Q: The target is a hemerythrin-like domain-containing protein from Sordariales.

Target sequence: MPKISEAVKHDHALIKNVYHRLAAASPEDRKSDEFIWKLDRYLIVDDLLVTPALERYVVHGGKERHRRLSDDYDSASLHKLRRMQTFDPAEDSFESSLKAIWVDLEPHIREESTRDLEHLEENMSESESEALAKKYEGIKQLLQQPYGEDGAPDARTLSAILEMPRQELRVKIGLSQ

Starting minibinder: MEEIIRKIKEVLSKADSGKLDEEEAIELLAKYLAEGGEWNFLYLALSSLSEREEDAAAVFIDDNEEEIEELAKKLR

Predicted structure:
Amino acid sequence: MPKISEAVKHDHALIKNVYHRLAAASPEDRKSDEFIWKLDRYLIVDDLLVTPALERYVVHGGKERHRRLSDDYDSASLHKLRRMQTFDPAEDSFESSLKAIWVDLEPHIREESTRDLEHLEENMSESESEALAKKYEGIKQLLQQPYGEDGAPDARTLSAILEMPRQELRVKIGLSQ
Amino acid sequence: MEEIIRKIKEVLSKADSGKLDEEEAIELLAKYLAEGGEWNFLYLALSSLSEREEDAAAVFIDDNEEEIEELAKKLR
């Protein structure tokens, strides 16, 4: 059974892959939908499950990360992501927006991968970690369906999810609190 | 540069099947970086692999990025 650290690190690798591929592509070959979708999904699930777990299990470390979408790094990333969604991928403004997102995202992913997840695993039993990973993957499946067979939901759907209060989202996807 | 990228693609394509020679992959990636290669263009080159192969390659690179970069510094 995968652990929560394995599930989250897998997403880190996929996001980095799509970012680098997109950053290297010529303007006429850029396709932003995969990056937007993978990043949006990660940010939602990370905030719904990982951040609360860090707060619960890692007393001194959990409050140093993004806590809620409404008042920390995730809120700033959401605004940048929504703005990037309005640009044609071939435009210079898209390229600038992508770089702005990455400047903040890369340190977040690095710290989560190299410090926060290690601390989380040290403070969870194996069964607790596996249960959280199962929830993590289950929510990812929910956010894929019915969002398209090619993987990326449309921009309006992504924007609606990103703008939804976290408590309302948790109720809609079956999570308590 | 095209030659080393081609070799890297061949080696990393085996990550999905579990037949990856990890030491060879790390050495090739470190050599690529030491010779002035950039991550961006490597990831773009890997996009020609199947989706499963590309994902497995990305996971391998992410898991070993620090070791690859440290080795690249030694090779410069």

A: All structures and outcomes here are computed predictions, not measurements, and real binding may differ.

Q: The first step swaps the binder's glutamate 54 to aspartate and aspartate 55 to tyrosine. Glu54 hydrogen-bonds to the target's Asn17 and salt-bridges its Arg21, while Asp55 touches its Leu14. What happens?

A: Predicted affinity is far lower, and the binder has no reliable placement. A shorter acid may miss its partners, or the ring may crowd the surface; the effects can't be separated.

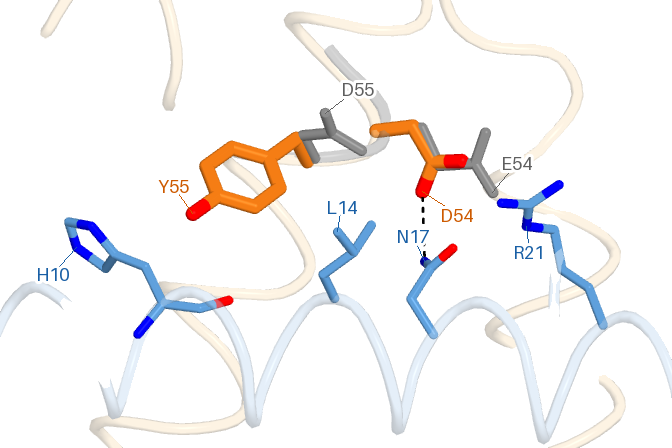
Glutamate 54 to aspartate and aspartate 55 to tyrosine, with old side chains gray, new ones orange, and target residues, including Leu14, Asn17 and Arg21, blue. Throughout, dashed lines are the polar contacts of just the one model drawn; the discussion ignores those that don't recur across predictions.

Q: Binder Ser47 rests against the target's Arg21. What about serine 47 to tyrosine?

A: Computed binding goes down sharply, leaving no trustworthy pose. There may be too little room for a ring.

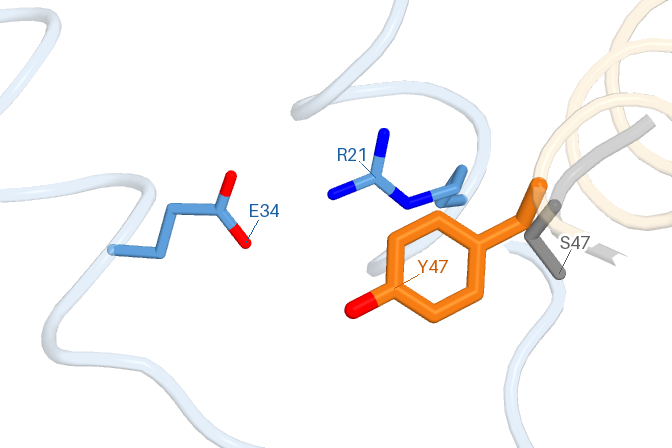
Serine 47 to tyrosine, with target Arg21 and Glu34.

Q: And leucine 44 to aspartate, where the binder's third helix meets the target's Ala24?

A: That is predicted to weaken binding greatly, and the docking becomes uncertain. Alanine's methyl group probably offers a charge nothing in return for lost water.

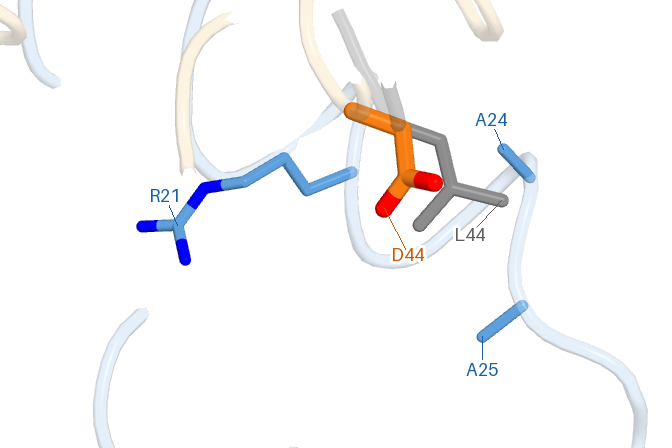
Leucine 44 to aspartate, with target Arg21, Ala24 and Ala25.

Q: Binder Asn40 hydrogen-bonds to the target's His20 and touches its Ala24. How does asparagine 40 to serine fare?

A: Predicted binding is improved, making this the baseline, the design that later swaps build on. Ser40 keeps both interactions and also packs against His20, perhaps because a smaller polar group sits closer.

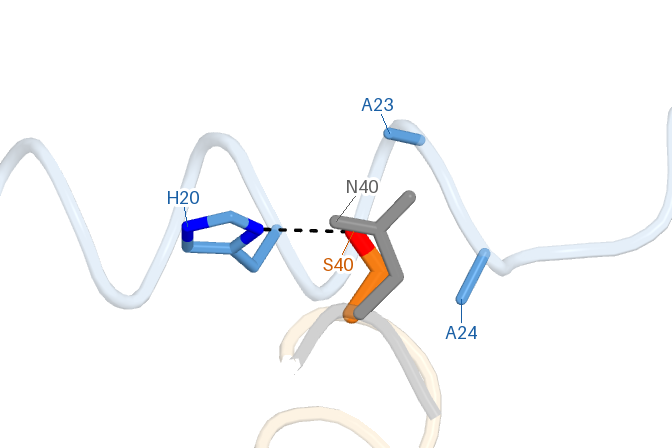
Asparagine 40 to serine, with target His20, Ala23 and Ala24.

Q: Next come leucine 29 to isoleucine and aspartate 62 to serine. Binder Leu29 has no lasting target contact; Asp62 touches the target's Ala13 and salt-bridges its Lys16.

A: Computed binding goes up, and both swaps join the baseline. Ile29 stays off the interface, while Ser62 touches Ala13 and hydrogen-bonds to Lys16. Binder Trp39, Glu66 and Glu69 gain contacts with target His20, Thr114 and Arg110 respectively, though binder Ser47 and Glu54 lose packing. The binder may settle differently, but neither swap can be credited alone.

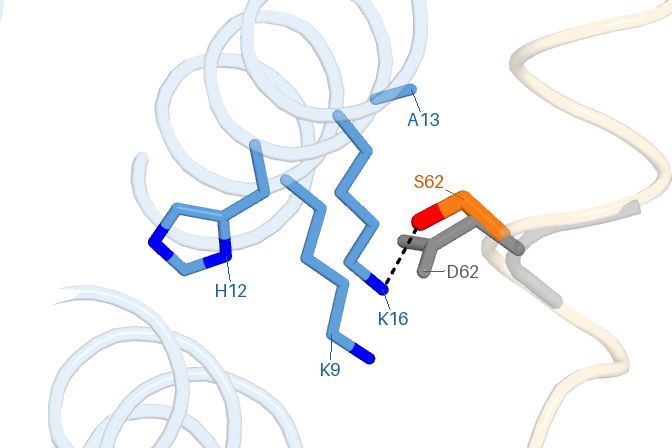
Aspartate 62 to serine, with target Ala13 and Lys16.

Q: Binder Glu69 now salt-bridges the target's Arg110. What does glutamate 69 to tyrosine do?

A: It is predicted to diminish binding. Tyr69 finds no stable partner, and binder Glu65 also loses its bridge to Arg110, suggesting that this patch favors negative charge.

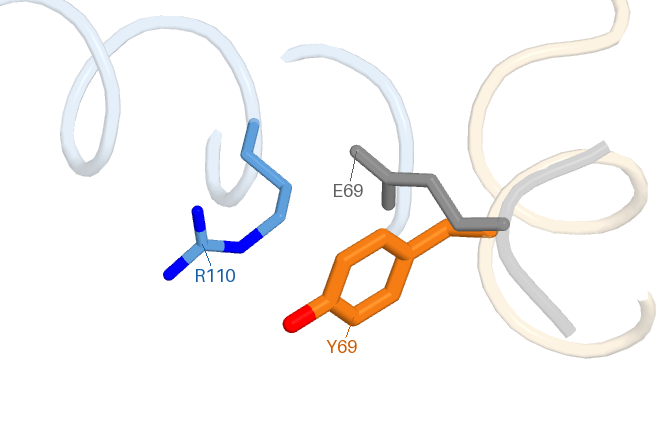
Glutamate 69 to tyrosine, with target Arg110.

Q: Binder Tyr43 lies against the target's Lys16, Asn17 and His20. What about tyrosine 43 to tryptophan?

A: Predicted affinity is much lower. Trp43 keeps those contacts and binder Asp55 gains packing on target His10, but binder Trp39 and Ser40 stop packing against His20, and Ser40 against target Ala24. The larger ring may displace its neighbors.

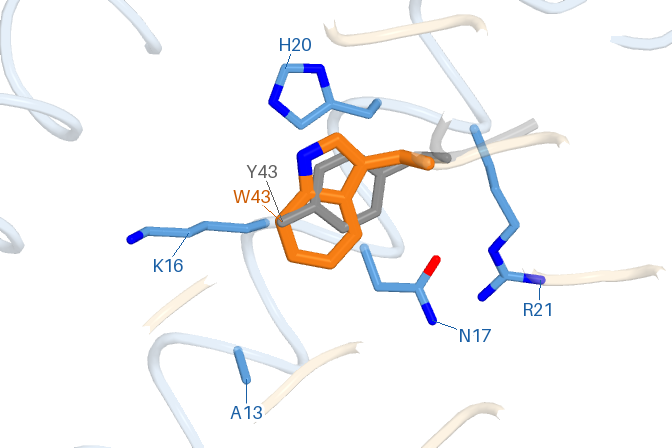
Tyrosine 43 to tryptophan, with target Lys16, Asn17 and His20.

Q: Back at the binder's salt bridge to target Arg110, how does glutamate 69 to arginine fare?

A: Predicted binding is reduced. Arg69 makes no lasting contact, plausibly because like charges repel. Binder Asp55 gains packing on target His10, while Ser40 loses hold of target His20 and Ala24.

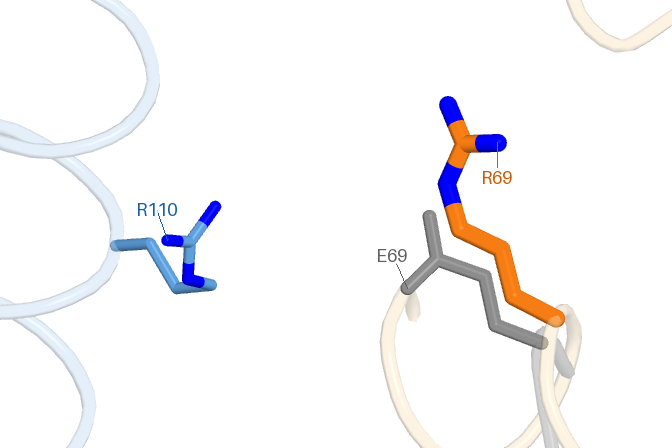
Glutamate 69 to arginine, with target Arg110.

Q: And glutamate 66 to threonine, where the binder touches the target's Thr114?

A: Predicted binding is essentially unchanged, so the baseline keeps Glu66. Thr66 only grazes target Arg110 and Thr114, and binder Asp55 gains packing on target His10. Position 66 seems to contribute little.

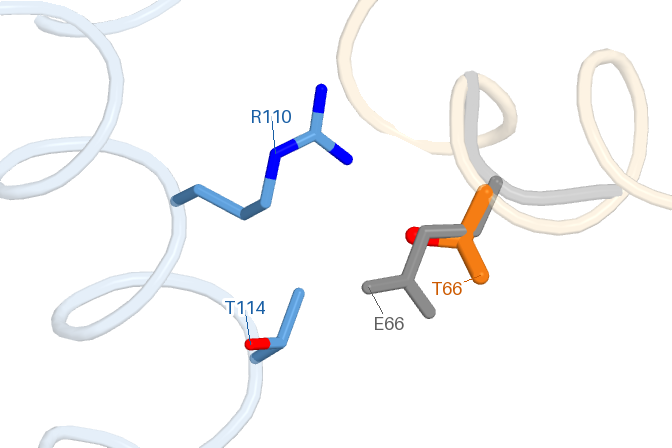
Glutamate 66 to threonine, with target Arg110 and Thr114.

Q: Binder Ser62 touches the target's Ala13 and hydrogen-bonds to its Lys16. What follows from serine 62 to valine?

A: Computed binding goes down steeply, with no dependable pose. Valine's side chain can't accept that hydrogen bond, and its branching may fit poorly.

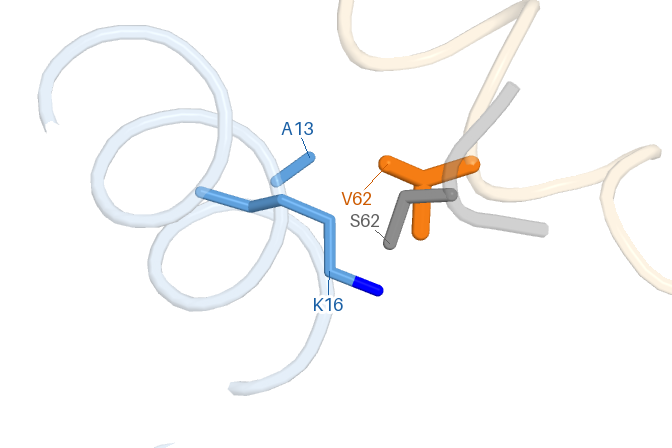
Serine 62 to valine, with target Ala13 and Lys16.

Q: What about glutamate 54 to histidine? Binder Glu54 hydrogen-bonds to the target's Asn17 and pairs with its Arg21.

A: Predicted affinity is lower. His54 keeps the hydrogen bond and packs against Arg21, but the salt bridge is gone, so the charge probably matters.

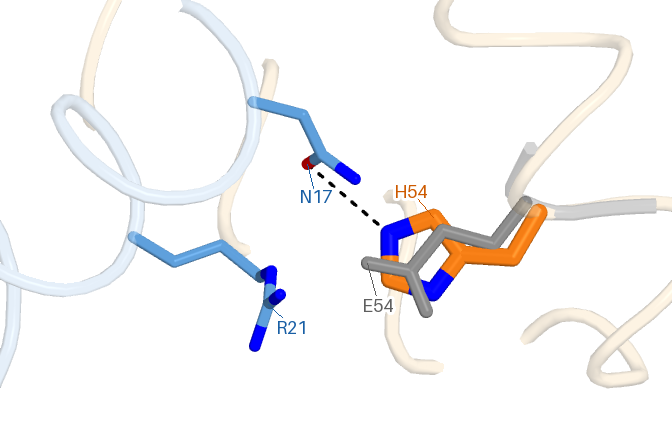
Glutamate 54 to histidine, with target Asn17 and Arg21.

Q: This step combines serine 40 to methionine with serine 62 to aspartate. These binder serines hydrogen-bond to the target's His20 and Lys16, respectively.

A: The pair is predicted to weaken binding severely, and the placement is unreliable. Methionine adds bulk and lacks a hydroxyl, while aspartate undoes part of an earlier gain. Either could be responsible.

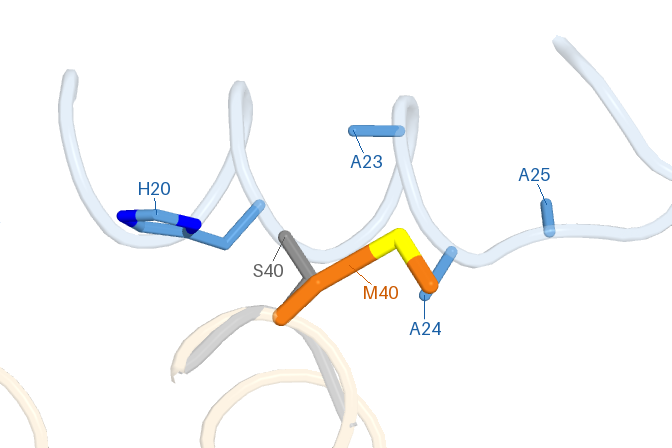
Serine 40 to methionine, laid onto the earlier design's pose, with target His20 and Ala24.

Q: Binder Glu65 salt-bridges the target's Lys16 and Arg110 but sits near its similarly charged Glu106. What does glutamate 65 to tyrosine do?

A: Predicted binding is greatly reduced, and no convincing complex emerges. The lost attractions likely outweigh any relief from repulsion.

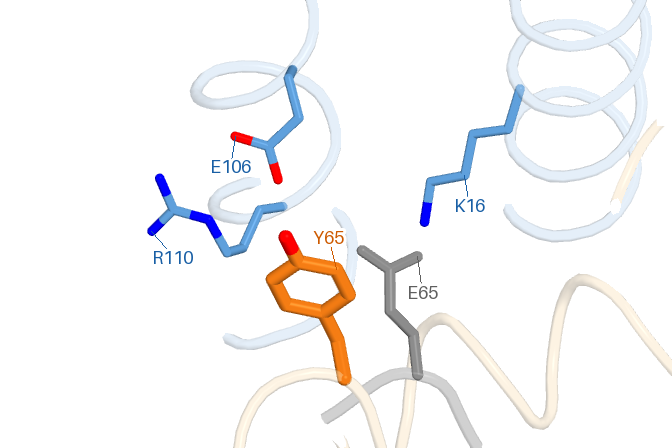
Glutamate 65 to tyrosine, with target Lys16, Glu106 and Arg110.

Q: And tyrosine 43 to asparagine, where the binder's ring covers the target's Lys16, Asn17 and His20?

A: Computed binding goes far down, and the binder's position is uncertain. A short amide probably can't cover the same surface.

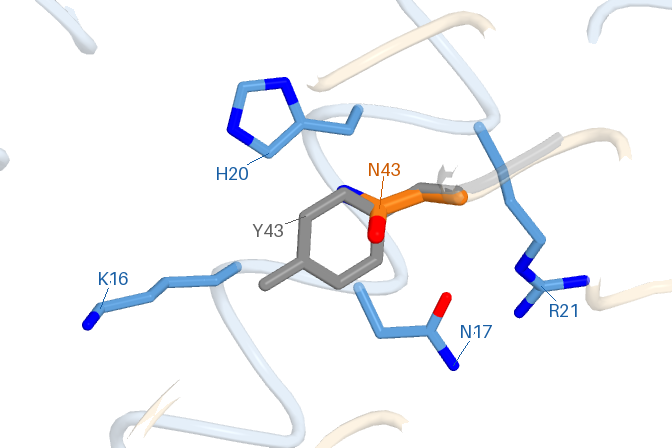
Tyrosine 43 to asparagine, laid onto the earlier design's pose, with target Lys16, Asn17 and His20.

Q: Against those same target residues, what about the binder's tyrosine 43 to lysine?

A: It is predicted to diminish binding greatly, again without a reliable pose. Lysine lacks a flat face and brings positive charge near the target's Lys16 and Arg21. Together, the swaps here suggest a need for a ring of about tyrosine's size.

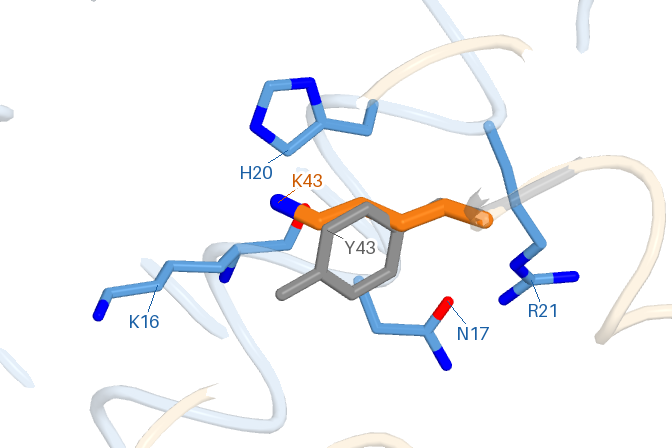
Tyrosine 43 to lysine, laid onto the earlier design's pose, with target Lys16, His20 and Arg21.

Q: Binder Asp55 currently hydrogen-bonds to the target's His10. How does aspartate 55 to glutamate fare?

A: It is predicted to strengthen binding and enters the baseline. Glu55 keeps the bond and also touches target Leu14, probably thanks to its extra methylene. Binder Ser47 and Glu54 gain packing on target Arg21, while binder Tyr43 and Val59 slip off target Lys16 and Ala13, respectively.

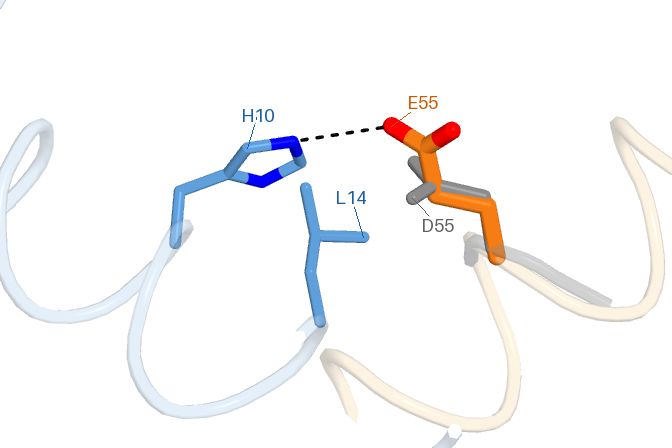
Aspartate 55 to glutamate, with target His10 and Leu14.

Q: Now take serine 40 to methionine with glutamate 55 to phenylalanine. Binder Ser40 touches the target's His20 and Ala24, and Glu55 its His10 and Leu14.

A: Predicted affinity is far lower, with no credible docking. Both swaps replace a histidine's hydrogen-bond partner with a bulkier, greasy group, so either may be to blame.

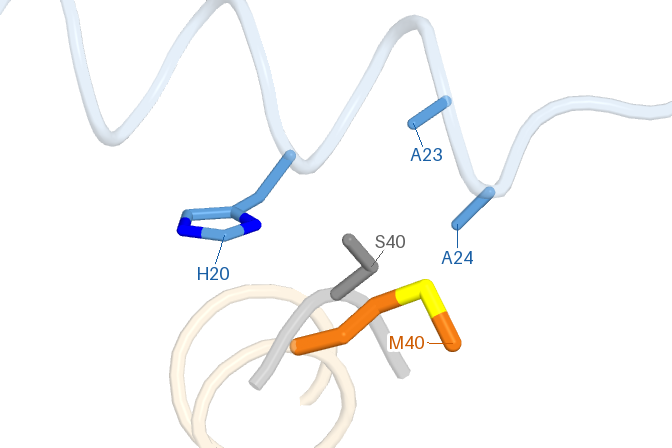
Serine 40 to methionine, with target His20, Ala23 and Ala24.

Q: What about glutamate 54 to leucine with serine 62 to aspartate? Binder Glu54 engages the target's Asn17 and Arg21, and Ser62 its Ala13 and Lys16.

A: Computed binding goes down heavily, and the pose is uncertain. Leucine can make neither glutamate's hydrogen bond nor its salt bridge, though Asp62 may also contribute.

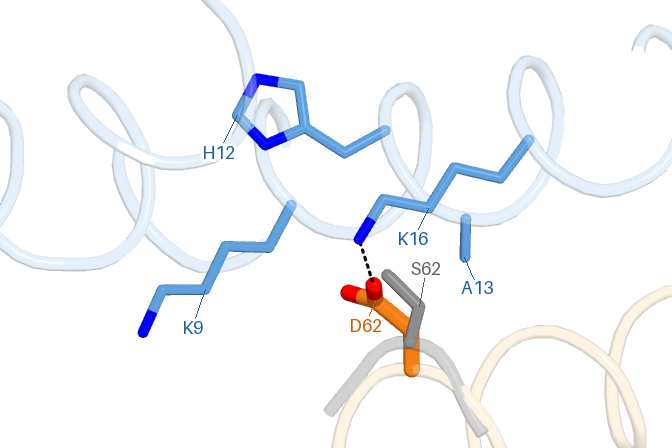
Serine 62 to aspartate, with target Ala13 and Lys16.

Q: Which design is best overall?

A: The one carrying leucine 29 to isoleucine, asparagine 40 to serine, aspartate 55 to glutamate and aspartate 62 to serine. Its predicted affinity is far higher than the starting design's, and its interface is modelled with confidence.

Final sequence: MEEIIRKIKEVLSKADSGKLDEEEAIELIAKYLAEGGEWSFLYLALSSLSEREEEAAAVFISDNEEEIEELAKKLR

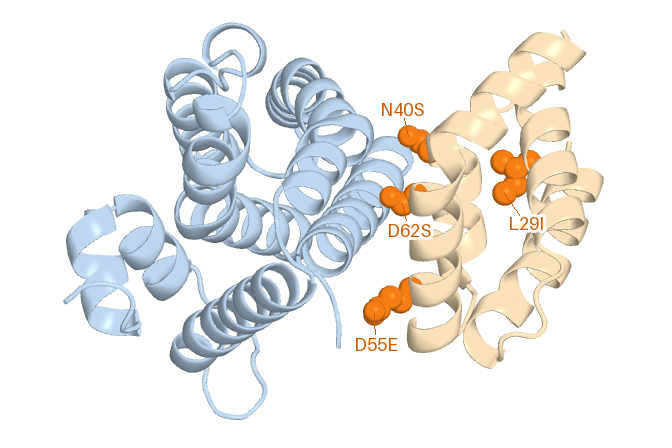
The whole final complex, with the target pale blue, the binder pale orange and side chains that differ from the start as orange spheres.

Q: What does this target want from a binder?

A: On the binder's third helix, the predictions favor a small hydrogen-bonding residue at 40 and tyrosine at 43 around the target's His20, a nonpolar residue at 44 against its Ala24, and a compact one at 47 beside its Arg21.

On the fourth helix, they favor glutamates: 54 for the target's Asn17 and Arg21, 55 for its His10 and Leu14, 65 for its Lys16 and Arg110, and 69 for Arg110 too. Serine suits 62, though its gain came in a paired swap, and 66 accepts threonine as well as glutamate.

They disfavor bulky rings at binder positions 43 and 47 (tryptophan and tyrosine, respectively), non-aromatic replacements for Tyr43, an acid at 44, valine at 62, and giving up the negative charges that face the target's lysine and arginines at 54, 65 and 69.